# Designing a minibinder against L-rhamnose mutarotase

The target is L-rhamnose mutarotase from Paenibacillaceae.

Target sequence: MRTNREIRVARLKWDSIGEYRHLHDHIPEQNVKHIIQAGYTELQIFLLDDLLIMLTELDPSQALPDRVIDEQVEKEWHEKTGRCFESEWQQVDTIFDLQQLLNKG

Starting binder sequence: MSRREERAREELIRAFHRIIRELNAILRAEGLPELPADEGSPLLRNLLSFPEYPISEKQARLVAEHNFERHVAEQRAR

Every structure and outcome here is a computational prediction, and none comes from a binding experiment.

## H66N

Q: The starting binder is the first template, meaning the best design so far. What does H66N do in its third helix?

A: The substitution is predicted to be neutral, and the template stays. Both histidine and asparagine rest against target P60 and S61, so this contact apparently does not need a ring.

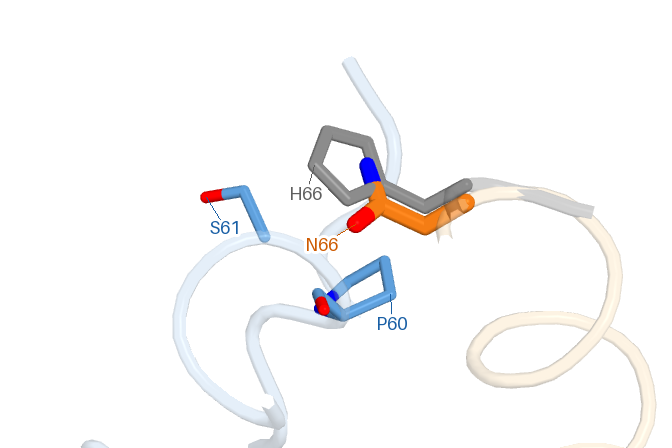
H66N beside target P60 and S61, with the old side chain gray, the new one orange and target residues blue. Dashes in these pictures mark polar contacts in a single prediction; the text follows the consensus of the predictions, so the two can differ.

## S49V, P51K and Q59Y

Q: How does a mutant with S49V, P51K and Q59Y fare?

A: It ranks far lower and is dropped. In the template, S49 in helix 2 touches target I69, P51 in the following loop meets target H78, and Q59 in helix 3 hydrogen-bonds to target N4. The mutant cannot be placed reliably. Losing proline's rigidity or crowding in a tyrosine could each be responsible.

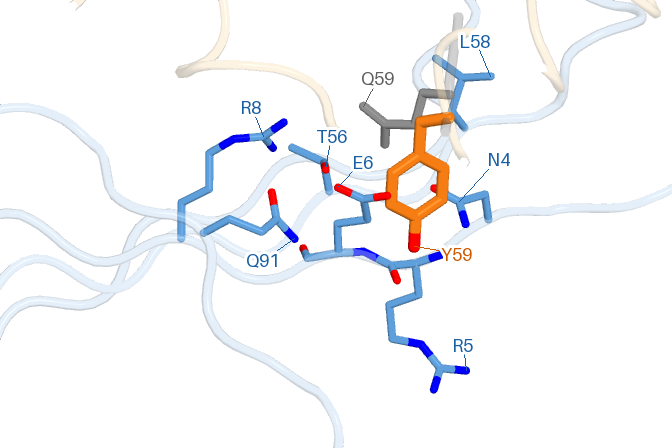
Q59Y laid onto the template's pose, near target N4, E6 and L58.

## R4I, R45G and Q59Y

Q: What if Q59Y comes with R4I in helix 1 and R45G in helix 2?

A: This combination is predicted to be strongly deleterious, with no dependable pose. Binder R4 has no lasting target contact, and R45 only grazes target E71. Suspicion falls on Q59Y, shared with the previous mutant, although glycine could also destabilize helix 2.

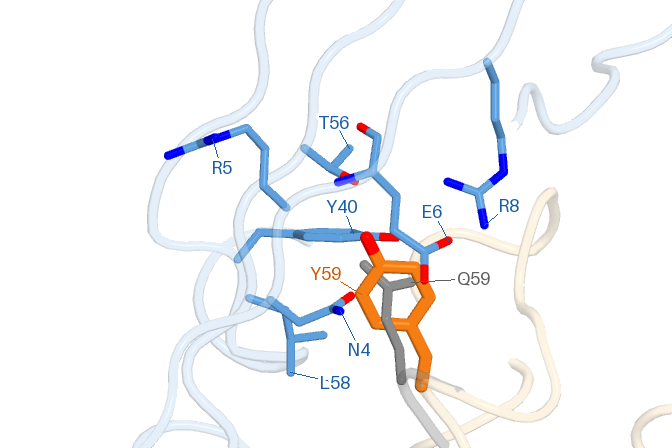
Q59Y laid onto the template's pose, among target N4, E6, R8 and L58.

## L43K and S56A

Q: What follows from L43K in helix 2 together with S56A in the loop?

A: The mutant ranks far below the template, and its placement is uncertain. Binder L43 lies against target P65, while S56 hydrogen-bonds to target E6. Lysine puts a charge at a nonpolar contact and alanine removes the bonding hydroxyl, so either could explain the drop.

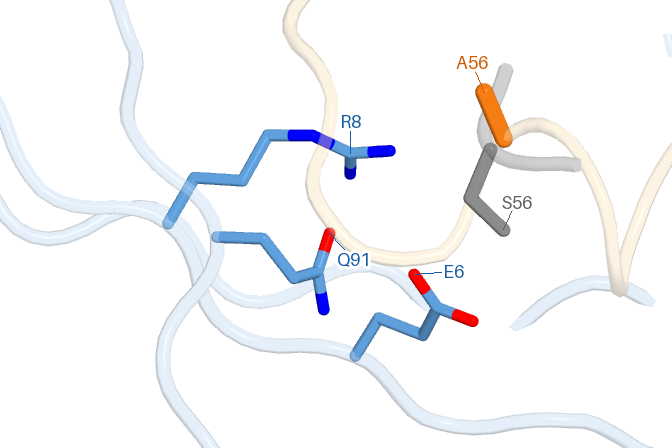
S56A laid onto the template's pose, near target E6, R8 and Q91.

## P42V, R45K and V63S

Q: How do P42V and R45K in helix 2 combine with V63S in helix 3?

A: They are predicted to be deleterious, and no trustworthy pose emerges. Binder P42 and R45 hardly reach the target, whereas V63 sits on target P60 and A63. A small polar serine plausibly suits that patch poorly, but its effect is not isolated.

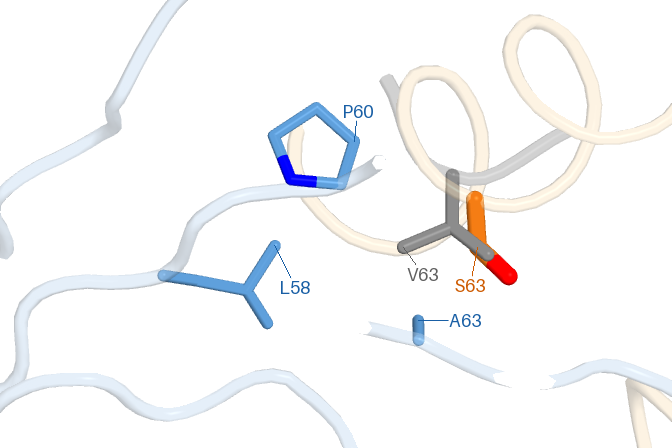
V63S laid onto the template's pose, facing target L58, P60 and A63.

## S49A, E52S and Q59N

Q: What happens when three side chains shrink, through S49A, E52S and Q59N?

A: The mutant ranks far higher and becomes the template. A49 keeps the contact with target I69. In the loop, S52 gives up glutamate's contacts with target W77 and T81 but retains a hydrogen bond to H78 and a backbone bond to W89. N59 hydrogen-bonds to both target N4 and E6, where glutamine bonded only to N4. Shorter side chains may seat the binder more easily, though this mutant alone cannot apportion the gain.

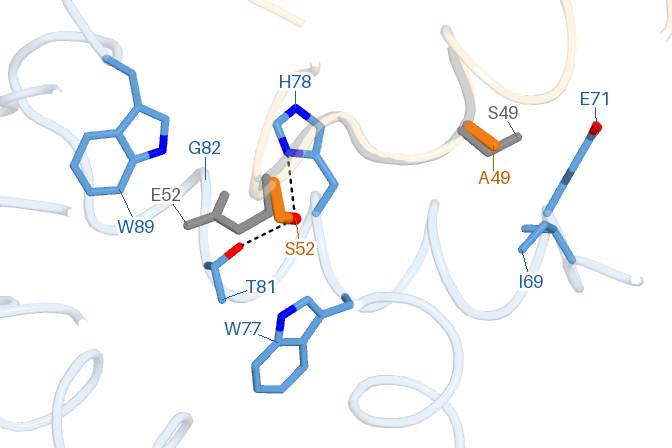
E52S and S49A, with target I69, W77, H78, T81 and W89.

## A49N and Y53F

Q: What is the effect of A49N plus Y53F in the loop?

A: The pair is predicted to be neutral and is not kept. N49 still touches target I69. Binder Y53 hydrogen-bonds to target H24 and W77 and nestles among I35, Y40, L43 and M54. Phenylalanine lacks the hydroxyl for those bonds, yet stays against target Y40, L43 and M54 and reaches R8. Binder S52 also loses its bond to target H78. The ring's packing may therefore matter more than its hydroxyl.

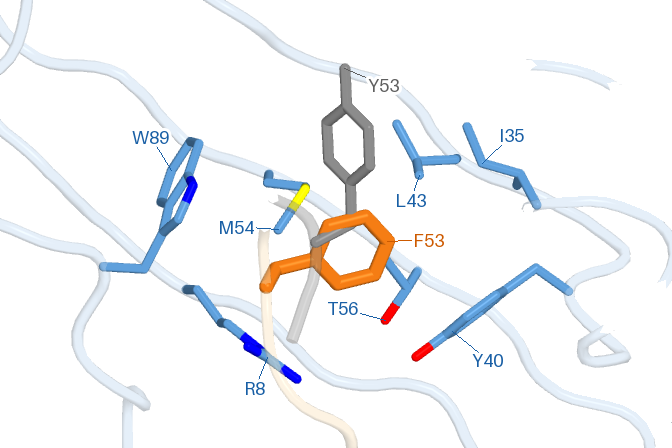
Y53F among target R8, I35, Y40, L43 and M54.

## L62V

Q: How does L62V in helix 3 compare with the template?

A: It ranks lower. Both residues touch target N4 and P60, so the local contacts do not explain the result. Elsewhere, binder E5 loses its hydrogen bond to target H78, and binder N46 trades a bond to the backbone of target P65 for one to R67. The shorter valine may shift how the whole binder sits.

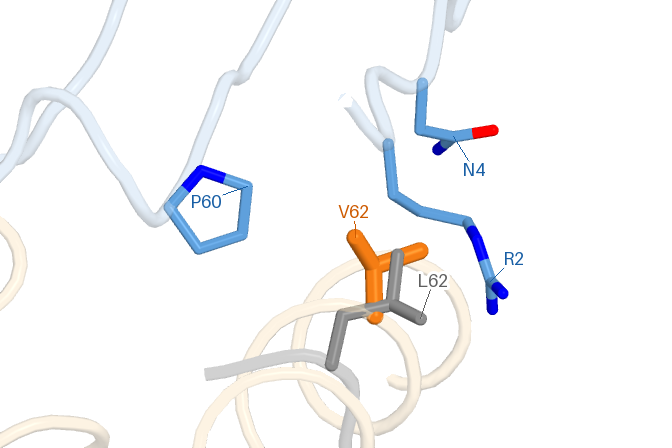
L62V beside target R2, N4 and P60.

## N59Q

Q: What does N59Q, which restores the starting residue, do on its own?

A: The reversal is predicted to be deleterious, so N59 stays. Asparagine hydrogen-bonds to target N4 and E6, while the longer glutamine bonds to N4 and T56 and merely packs against E6. Asparagine seems the better length for this strand surface, and probably supplies part of the earlier three-substitution gain.

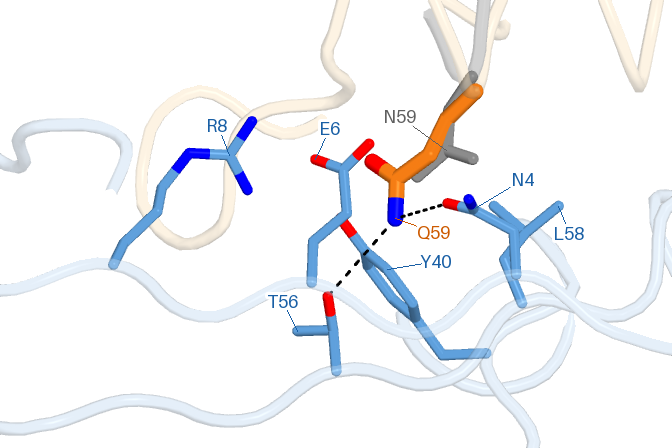
N59Q with target N4, E6, T56 and L58.

## P54S

Q: What comes of P54S in the loop?

A: The mutant falls lower in the ranking. Binder P54 lies against target W89 while its backbone hydrogen-bonds to target R8 and Y40. Of these contacts, serine keeps only the R8 bond, and binder N46 also loses its bond to the backbone of target P65. Proline likely provides both a nonpolar surface for the tryptophan and a stiff backbone that aligns the loop.

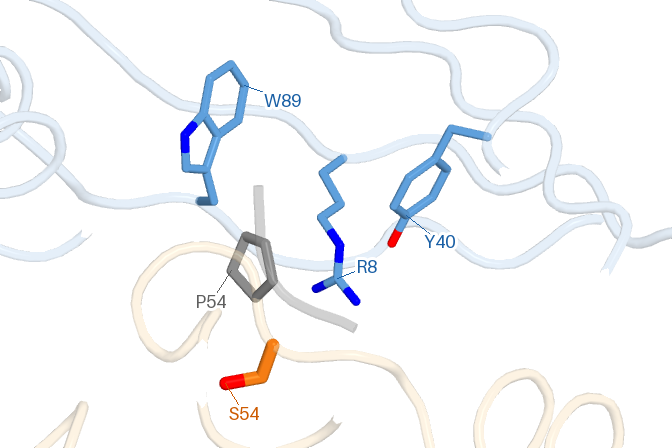
P54S next to target R8, Y40 and W89.

## K58E and V63I

Q: How does helix 3 respond to K58E and V63I?

A: The pair is predicted to be beneficial and enters the template. I63 keeps valine's contacts with target P60 and A63 and extends to target L58. Binder K58 rests on target N4, whereas E58 only brushes N4 and E6. The gain comes even though binder S52 loses its bond to target H78. Fuller nonpolar packing at position 63 is a plausible cause, but the charge reversal may contribute.

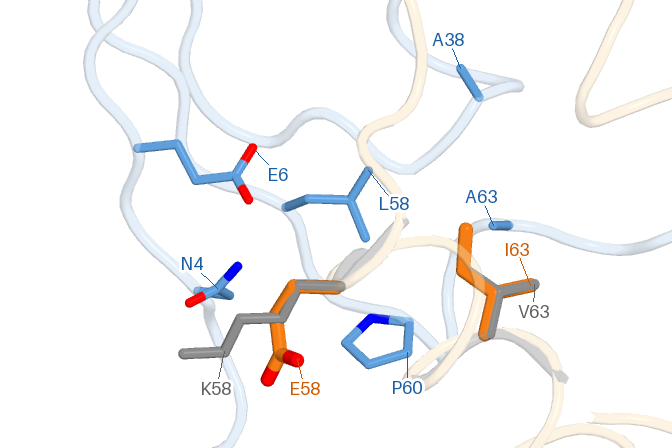
V63I and K58E, with target N4, E6, L58, P60 and A63.

## F50N

Q: What happens when F50N puts a small amide in place of a ring in the loop?

A: The mutant ranks higher and is the new template. Phenylalanine packs against target H34, A38 and I69. Asparagine instead hydrogen-bonds to the backbone of target H34 and to R67. Binder S52 regains its bond to target H78, although binder N46 and Y53 shed some packing. This site seems to reward well-placed polar bonds over nonpolar bulk.

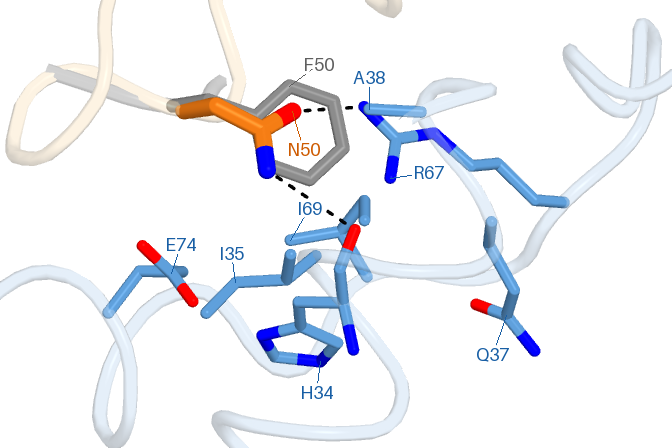
F50N among target H34, A38, R67 and I69.

## A49G and Y53W

Q: Where does a mutant with A49G and Y53W land?

A: It ranks lower than the template. Glycine all but loses touch with target I69. Tryptophan packs on target L43 and M54 but lacks tyrosine's bonds to H24, W77 and Y40. Binder N50 also loses its bond to target H34, and P54 leaves target W89. Since phenylalanine is tolerated without those bonds, the larger ring or a glycine-loosened helix is the likelier cause.

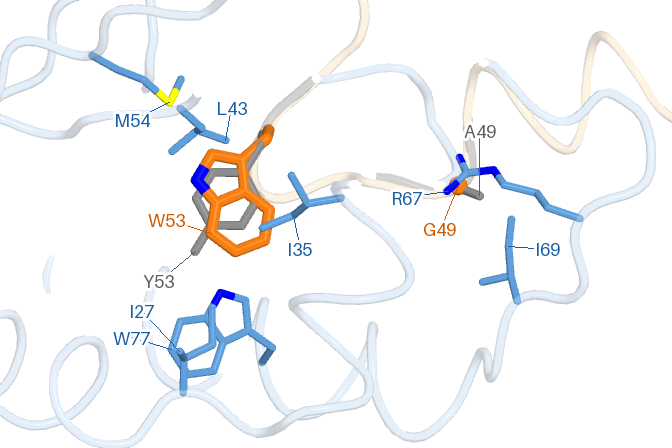
Y53W and A49G, with target I35, L43, M54, I69 and W77.

## N50F and S52G

Q: What do the loop substitutions N50F and S52G bring?

A: A large drop in rank. F50 loses the bonds to target H34 and R67 and settles against A38, Y40 and L58. G52 exchanges serine's bonds to target H78 and W89 for a backbone bond to E74. Binder A49, P51 and Y53 lose contacts too, suggesting a displaced loop. Undoing F50N probably accounts for part of the cost, and glycine's flexibility may add to it.

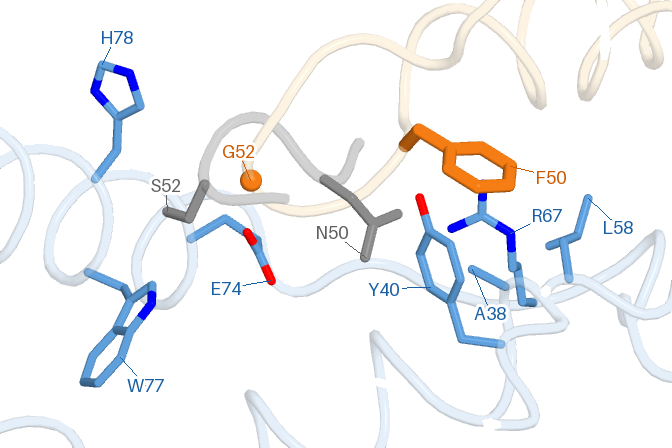
N50F and S52G, with target A38, Y40, R67, E74 and H78.

## R70L

Q: What does R70L do toward the end of helix 3?

A: The ranking is essentially unchanged, and the template stands. Arginine leans on target P65, while leucine makes no persistent target contact. That peripheral contact appears dispensable.

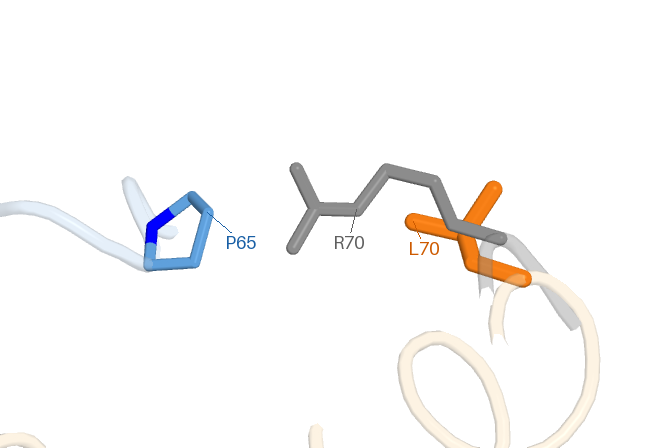
R70L near target P65.

## E5R and N67D

Q: What is the result of E5R in helix 1 with N67D in helix 3?

A: Together they are predicted to be deleterious. Binder E5 sits near the like charge of target E88 but also hydrogen-bonds to target H78. Arginine removes that repulsion, yet only packs on H78, and binder R4 loses its contact with E88. D67 gives up asparagine's faint contact with target P65. The lost bond may outweigh any charge relief, though the two substitutions are not separated.

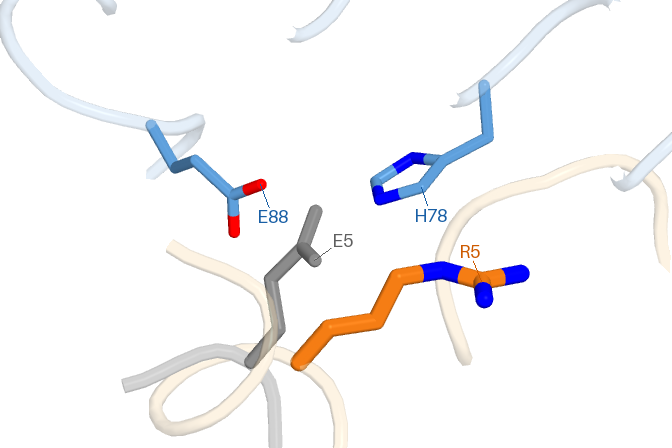
E5R beside target H78 and E88.

## The overall best design

The best design is the template established by F50N, which ranks far higher than the starting binder and has a confidently predicted interface. It carries S49A, F50N, E52S, K58E, Q59N and V63I.

Final binder sequence: MSRREERAREELIRAFHRIIRELNAILRAEGLPELPADEGSPLLRNLLANPSYPISEENARLIAEHNFERHVAEQRAR

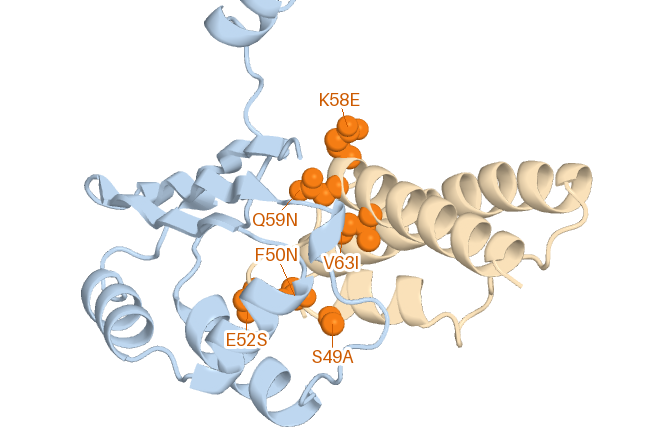
The final complex, with the target pale blue, the binder pale orange and side chains that differ from the start as orange spheres.

## What the target wants from a binder

The predictions favor an interface centered on the binder's loop. Position 50 does best with an asparagine that bonds to target R67 and the backbone of H34. Serine serves at 52, beside target H78 and W89. Position 53 suits a tyrosine or phenylalanine against target L43, and 54 a proline against target W89. P51 and S56 are sensible to retain, though neither is tested alone.

Along helix 3, the models prefer asparagine at 59 for target N4 and E6, and leucine over valine at 62. With less certainty, they favor isoleucine at 63 for target L58, P60 and A63. On helix 1, glutamate at 5 keeps a bond to target H78. Binder positions 66 and 70 tolerate the substitutions tried.

On their own, F50, S54, Q59 and V62 each rank lower than the residue finally kept. Tyrosine at 59, tryptophan at 53, lysine at 43, serine at 63 and glycine at 45, 49 or 52 also look best avoided, although each appears only alongside other substitutions.